# An antibody Fv against a Pontibacillus GK1464-like protein

A helix-borne phenylalanine, with an aspartate right beside it, is the landmark of this site on the GK1464-like domain-containing protein from Pontibacillus. Every structure and binding outcome below is computed rather than measured.

Target sequence: MEYISVETILNDFKESLSVLIKQYNLAEASIYEEEGEGDTYYIGYTVLKGGKTYHIHMPFEKNDEDHLALGKPEWTIQAEEGEYKGYESLDQVFEKINEMNE

Starting Fv: VH: QVQLVQSGAEVRKPGASTKVSCKASGYTSDAYSLHWVRQAPGQGLEWMGIIRPINDEATYAQKLQGRVTMTRDTSTSTVYMELSSLRSEDTAVYYCARNMFFNLPKNDVFDYWGQGTLVTVSS VL: QSVLTQPSSVSGTPGQRVTISCSGSSSNIGSNLVNWYQQLPGTAPKLLIYGDDLRPSGVPDRFSGSKSGTSASLAISGLQSEDEADYYCAAVDDSDDTVVFGGGTKLTVL

Co-folded model of the target and the binder:
């Protein structure tokens, strides 16, 4: 596994916020982080679209030095209605979010 | 500081192959996608493909499919672009360029470029 | 033939404002953000504008980008002799998940 510092990954997510908002026509976006079970760590975005808040995130594996192993992206959507898992790209994530706002 | 340093100019005959290297430094290169873009003399920019981090998955321009291969050597922070069955129209300067965002794969912004490698295909 | 259409050349005098157009389709500019690159003679391209209108650090605010529908525009105000270069627009094309460029515009400063 290839490990990258949490700080590097968070900075890239932060630097991408303006582009994310433009690409997906969001009202707001901010960074989402959550420590998971064991060595799992979740990073992504909290987004506001259609008056609703969504937490979208992907899992990383954290080592003893707080570095994260990158893997194939697999996004989860936490919505008011429930969780939706298994999205392979942000395009798929926002396609689902747009359906929920119809 | 971010740098992409490419291998030197090459002269090849039609039907041969060329393999251009791009060595990254000054950032966590294994986390970022790298693109290849070429420019024939007096012409515009032509996107060739992208190699992604981690699994080294690559996507190529359809025009070049079957002739181009991109690979990564993480131990040396170096990406290679190999173009086979060369033709005179493959004469170009070949650039590597970094994708600005590693987490947004459909936002392919080229924020740092290599210096370019001239590949000349002549008989 | 480039996928995105740009004028082959534009010209202006120092201090003027010039614009460079970039025309695409619903699968590229209409669906995705536009980036602009400046290529000075004999050098590699340099990122000038990304995300339709965002400037990377070090790019002066006299460079600006905009987009409407399937067309984008780069504006250069307060034109200077060092702005003489080739300019390229680019976007992702959703039809095949590739990057497409405009044909390039040579800016001449008279």
């Amino acid at each position: 596994m290839e490990y990258i510092s949490v700080e590097t990954i968070l900075n890239d997510f932060k630097e991408s916020l303006s582009v994310l908002i433009k690409q997906y026509n969001l009202a707001e976006a901010s960074i989402y982080e959550e420590e998971g079970e064991g060595d799992t760590y979740y990073i992504g975005y909290t987004v506001l679209k259609g008056g609703k808040t969504y937490h979208i995130h992907m899992p990383f594996e954290k080592n003893d030095e707080d570095h994260l192993a990158l893997g194939k992206p697999e996004w989860t959507i936490q919505a008011e209605e429930g969780e939706y898992k298994g999205y392979e790209s942000l395009d798929q994530v926002f396609e689902k979010i747009n359906e929920m706002n119809e | 500081q971010v740098q992409l340093v490419q291998s030197g100019a090459e002269v090849r005959k039609p039907g041969a192959s060329t393999k251009v290297s791009c060595k990254a430094s000054g950032y966590t290169s294994d986390a970022y996608s790298l693109h290849w873009v070429r420019q024939a003399p007096g012409q515009g920019l032509e996107w060739m493909g992208i190699i992604r981090p981690i699994n080294d998955e690559a996507t190529y321009a359809q025009k070049l499919q079957g002739r181009v291969t991109m690979t990564r050597d993480t131990s040396t922070s170096t990406v290679y672009m190999e173009l086979s069955s060369l033709r005179s129209e493959d004469t170009a300067v070949y650039y590597c360029a970094r994708n600005m965002f590693f987490n947004l794969p459909k936002n392919d912004v080229f924020d740092y470029w290599g210096q370019g490698t001239l590949v000349t295909v002549s008989s | 033939q480039s996928v995105l259409t740009q004028p082959s050349s534009v010209s202006g005098t120092p201090g003027q404002r010039v614009t460079i157009s970039c025309s695409g389709s619903s699968s590229n500019i209409g669906s995705n953000l536009v980036n602009w690159y400046q290529q000075l003679p004999g050098t590699a391209p340099k990122l000038l504008i990304y995300g339709d209108d965002l400037r990377p650090s070090g790019v002066p605010d006299r460079f600006s980008g905009s987009k409407s529908g399937t067309s984008a525009s780069l504006a250069i105000s307060g034109l200077q002799s060092e702005d003489e270069a080739d300019y390229y627009c680019a976007a992702v094309d959703d039809s095949d998940d590739t990057v497409v460029f405009g044909g390039g515009t040579k800016l001449t400063v008279l």

HC and LC mark the binder's heavy and light chains, each numbered sequentially rather than by an antibody scheme. Each step is compared with the parent sequence, the best design up to that point.

## CDR-H3 and the light chain edge

Step 1 is HC N107M with LC D53K. HC Asn107 rests against target Val19, and LC Asp53 forms a salt bridge with target Lys22. The sequence containing both is predicted to bind far more loosely and is dropped. No reliable pose emerges, though placing a lysine opposite target Lys22 plausibly turns attraction into repulsion.

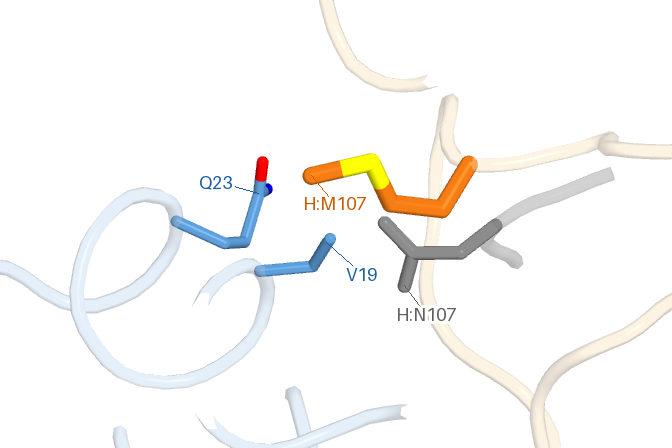
HC N107M near target Val19 and Gln23, with the old side chain gray, the new one orange and target residues blue. The close-ups each come from a single predicted structure, whose polar contacts are dashed; the description keeps to bonds found in a majority of the models.

Step 2 is HC N103Q with LC D53W. HC Asn103 touches target Phe13 and hydrogen bonds to target Tyr45 and, through its backbone, Asp12; LC Asp53 pairs with target Lys22. What these mutations do, basically, is reduce predicted binding, so the parent sequence stays. HC Gln103 bonds to target Trp75 instead, and LC Trp53 only grazes the lysine. The lost salt bridge is a likely cost.

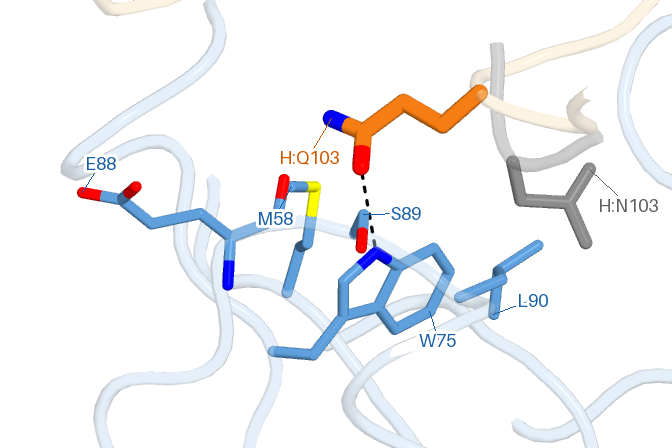
HC N103Q among target Met58, Trp75 and Leu90, with the old binder laid onto the new pose.

Step 3, HC N103D/K106R, changes that same asparagine and the lysine that pairs with target Asp91. The computed verdict is inconsequential, and neither mutation is kept. HC Arg106 preserves the salt bridge, while HC Asp103 bonds to target Trp75 and the Leu90 backbone, apparently trading one set of polar contacts for another.

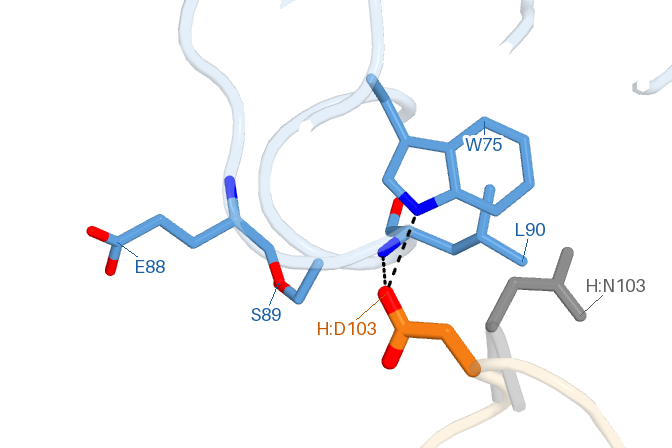
HC N103D beside target Trp75, Ser89 and Leu90, with the old binder laid onto the new pose.

Step 4 is HC K106Y with LC L33R. HC Lys106 pairs with target Asp91, and LC Leu33 lies against target Val19, Lys22 and Gln23. This sequence is predicted to bind far more loosely and is discarded. There is no trustworthy pose to inspect, but tyrosine cannot make the salt bridge, and arginine would bring positive charge close to target Lys22.

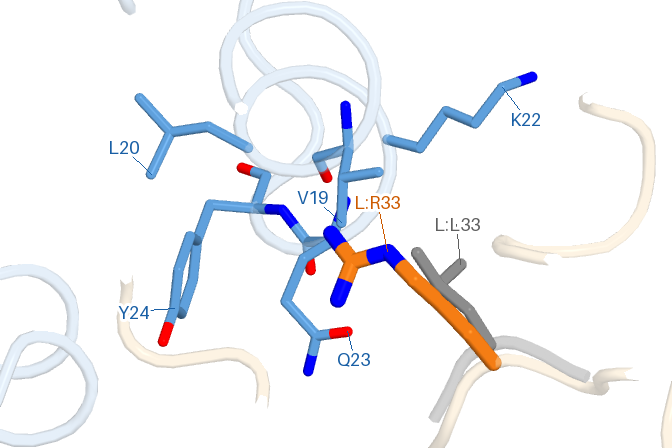
LC L33R near target Val19, Lys22 and Gln23, with the variant laid onto the earlier design's pose.

## CDR-H1 and the helix face

Step 5 is HC Y27D/D30E. HC Tyr27 has no stable target contact, and HC Asp30 sits against the like-charged target Glu2. What the pair does is boost predicted binding, and it enters the parent sequence. HC Asp27 only brushes target Glu2, HC Glu30 remains beside that charge, and HC Ile54 picks up target Lys72. These contacts do not really explain the gain.

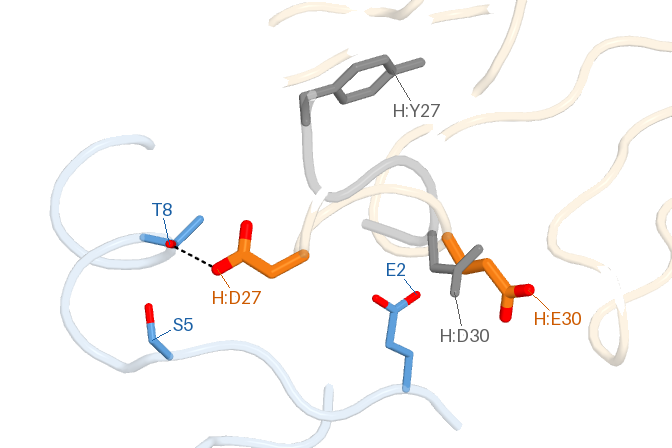
HC Y27D/D30E with target Glu2, Ser5 and Thr8.

Step 6 is HC D27S/I54M/M100L/F101L. HC Asp27 and Met100 skim target Glu2 and Asp12 respectively, HC Ile54 meets target Gly71 and Lys72, and HC Phe101 covers target Glu15, Ser16 and Val19. The modelled verdict is detrimental, so nothing carries forward. The pose shifts, HC Leu101 moves toward target Asp12 and Phe13, and HC Phe102 loses target Ile9 and Asp12. The ring at HC 101 may help keep the loop in register, though four mutations share the blame.

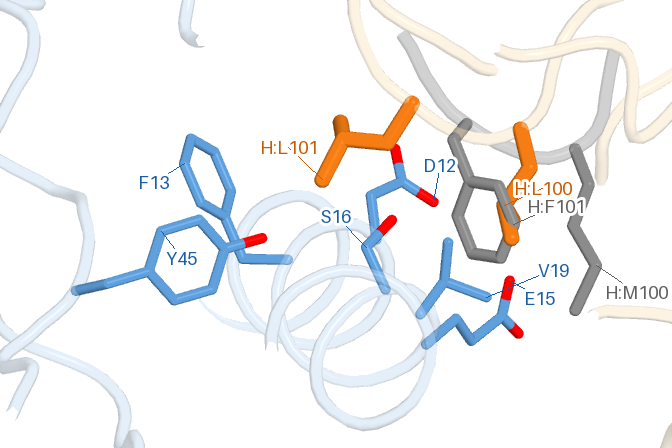
HC M100L/F101L near target Asp12, Phe13, Glu15, Ser16 and Val19.

Step 7 is HC T28I/F101W/L104F with LC L33Y. HC Thr28 touches target Thr8, while HC Phe101, HC Leu104 and LC Leu33 converge on target Val19. The resulting sequence is predicted to bind far more loosely and is set aside. It finds no dependable pose, perhaps because three enlarged side chains crowd one valine.

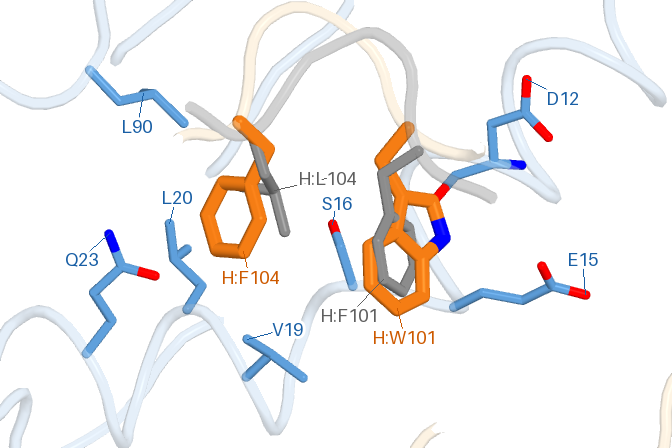
HC F101W/L104F around target Glu15, Ser16, Val19 and Leu20.

Step 8 is HC M100R with LC L33E. HC Met100 lightly touches target Asp12, and LC Leu33 leans on target Val19 and Lys22. The net effect is to reduce predicted binding, leaving the parent sequence in place. HC Arg100 gains a salt bridge to target Glu15 and LC Glu33 a hydrogen bond to target Gln23, but HC Phe101 and Asn107 both leave target Val19. The new polar contacts seem not to repay the lost hydrophobic cover.

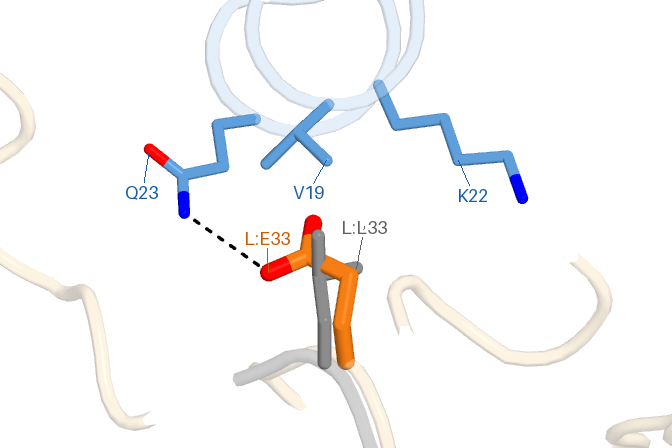
LC L33E beside target Val19, Lys22 and Gln23.

Step 9 is HC S29W/Y32N/F101E/N103D. HC Ser29 has no lasting contact, HC Tyr32 bonds to target Asp12, HC Phe101 covers target Glu15, Ser16 and Val19, and HC Asn103 meets target Phe13 and Tyr45. The computed verdict is strongly detrimental, and the set is dropped. HC Glu101 retains only target Ser16, HC Asn32 loses the hydrogen bond, and HC Trp29 and Asp103 hold nothing steadily. Two added carboxylates probably sit poorly near target Asp12 and Glu15.

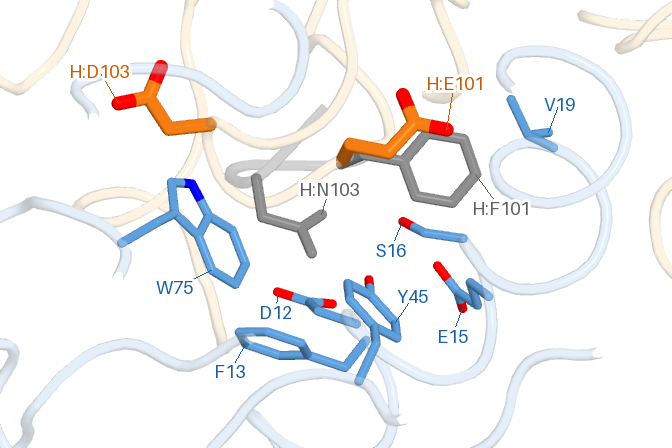
HC F101E/N103D with target Asp12, Phe13, Glu15, Ser16 and Tyr45.

## The CDR-H3 tip and CDR-L2

Step 10 is HC N103V with LC L54D. HC Asn103 contacts target Phe13 and Tyr45, and LC Leu54 rests on target Lys22. The sequence containing these is predicted to bind more tightly and becomes the parent sequence. HC Val103 nestles against target Asp12 and Phe13, bonding to the former through its backbone. LC Asp54 adds a salt bridge to target Lys22 and a hydrogen bond to target Ser18. Either match, nonpolar to aromatic or acid to base, could account for the gain.

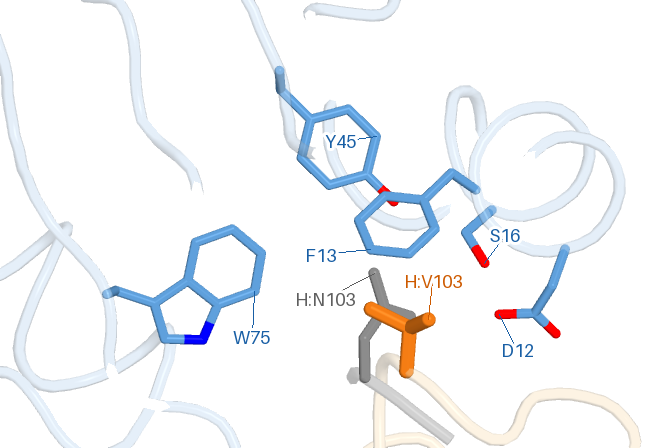
HC N103V among target Asp12, Phe13, Tyr45 and Trp75.

Step 11 is HC E30Y/L104A. HC Glu30 lies near target Glu2, and HC Leu104 touches target Ser16, Val19 and Leu90. What this does, basically, is leave predicted binding as it was, and it is not adopted. HC Ala104 hardly reaches the target, but HC Tyr30 bonds to the target Tyr3 backbone and HC Pro105 gains target Leu20. Gains and losses may cancel.

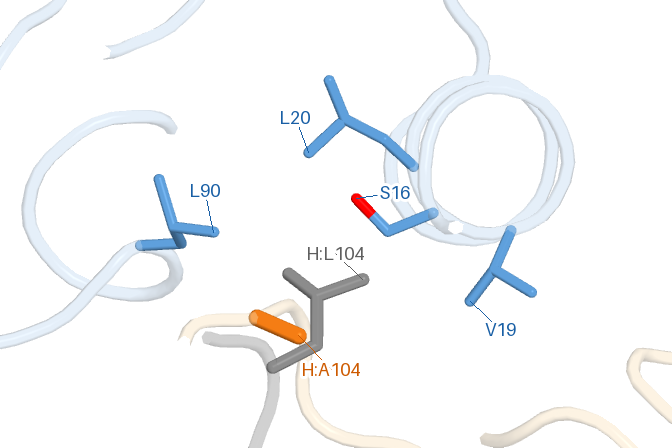
HC L104A facing target Ser16, Val19, Leu20 and Leu90.

Step 12 is HC F102N/V103I with LC L33V/G51L. HC Phe102 contacts target Ile9, Asp12 and Leu70, and HC Val103 meets target Asp12 and Phe13. LC Leu33 spans target Val19, Lys22 and Gln23, and the LC Gly51 backbone bonds to that lysine. The modelled verdict is strongly detrimental, so the parent sequence stands. In a shifted pose, HC Ile103 and LC Leu51 preserve the earlier contacts, but HC Asn102 keeps only a backbone bond and LC Val33 just grazes target Gln23. Lost packing at those two positions is the likeliest cause.

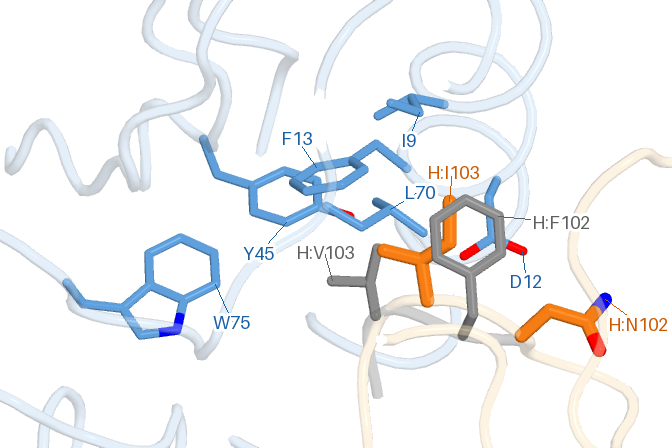
HC F102N/V103I near target Ile9, Asp12, Phe13 and Leu70.

Step 13 is HC A31S/V103N. HC Ala31 touches target Ile4, and HC Val103 touches target Asp12 and Phe13. This sequence is predicted to bind with about unchanged tightness and is not kept. HC Ser31 bonds to target Glu2, and HC Asn103 recovers target Tyr45. That hints that LC L54D mattered more in step 10, although the serine could be masking a loss.

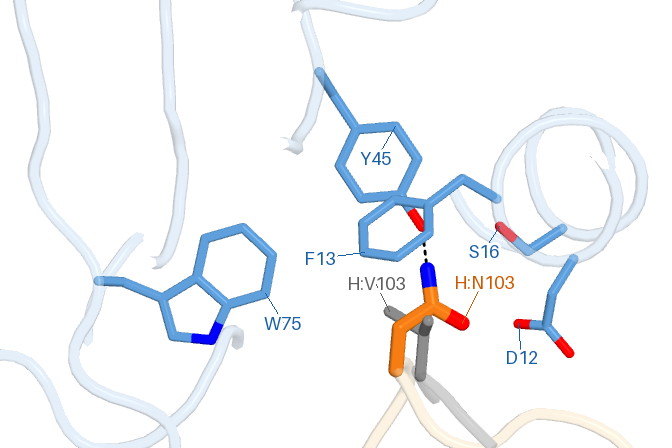
HC V103N with target Asp12, Phe13, Tyr45 and Trp75.

## Around target Val19, Lys22 and Asp91

Step 14 is HC E30D/P53G/K106R with LC L33F. HC Glu30 is near target Glu2, HC Pro53 skims target Leu70, HC Lys106 pairs with target Asp91, and LC Leu33 covers target Val19, Lys22 and Gln23. Together the mutations boost predicted binding, and all join the parent sequence. HC Arg106 and LC Phe33 keep the same partners, while HC Asp27 gains hydrogen bonds to target Ser5 and Thr8. The ring may cover its patch more fully, or the glycine may let neighbouring CDR-H1 settle, but no mutation is isolated.

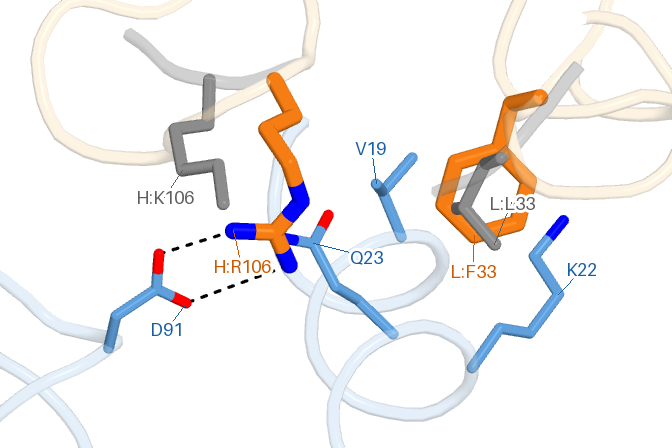
LC L33F and HC K106R with target Val19, Lys22, Gln23 and Asp91.

Step 15 is HC F101Y with LC Y50K. HC Phe101 touches target Ser16, while the framework residue LC Tyr50 lies on target Val19 and bonds to the target Glu15 backbone. The computed verdict is strongly detrimental, and both are dropped. HC Tyr101 keeps its contact, but LC Lys50 scarcely reaches the target. LC Asp54 also loses its salt bridge, and HC Asp27 its bonds to target Ser5. The lysine is the likelier culprit, removing aromatic packing and possibly competing for nearby LC aspartates.

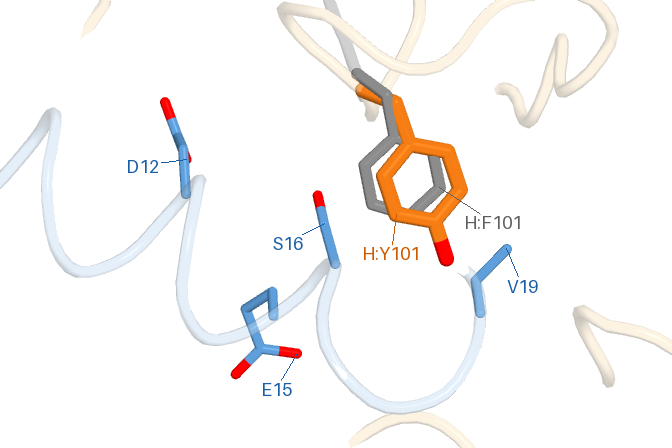
HC F101Y beside target Asp12, Glu15, Ser16 and Val19.

## The whole interface

The best design comes from step 14, carries HC Y27D/P53G/N103V/K106R and LC L33F/L54D, and is predicted to bind far better than the start.

Its sequence: VH: QVQLVQSGAEVRKPGASTKVSCKASGDTSDAYSLHWVRQAPGQGLEWMGIIRGINDEATYAQKLQGRVTMTRDTSTSTVYMELSSLRSEDTAVYYCARNMFFVLPRNDVFDYWGQGTLVTVSS VL: QSVLTQPSSVSGTPGQRVTISCSGSSSNIGSNFVNWYQQLPGTAPKLLIYGDDDRPSGVPDRFSGSKSGTSASLAISGLQSEDEADYYCAAVDDSDDTVVFGGGTKLTVL

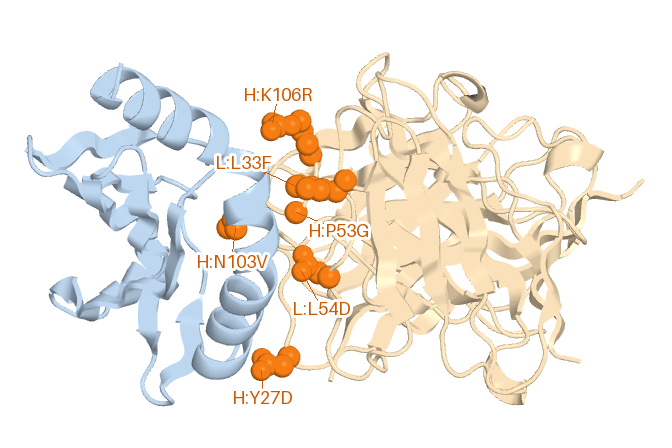
The final complex, target pale blue and binder pale orange, with side chains that differ from the start as orange spheres.

The predictions favor a hydrophobic CDR-H3 centre: HC Phe101 over target Ser16, and HC Phe102 against target Ile9, Phe13, Phe60 and Leu70. HC 103 appears to accept valine or asparagine, and HC Leu104 can shrink to alanine, at least alongside HC E30Y. Target Val19 is best covered by LC Tyr50 and by leucine or phenylalanine at LC 33.

Around that centre, they favor complementary polar groups: LC Asp53 and Asp54 for target Lys22, lysine or arginine at HC 106 for target Asp91, and HC Asp27 for target Ser5 and Thr8.

Because the mutations came in groups, the warnings are inferences. The predictions argue against positive charge near target Lys22, giving up the salt bridges, replacing the CDR-H3 phenylalanines with smaller or polar residues, and adding charge or several bulky side chains at once around target Val19.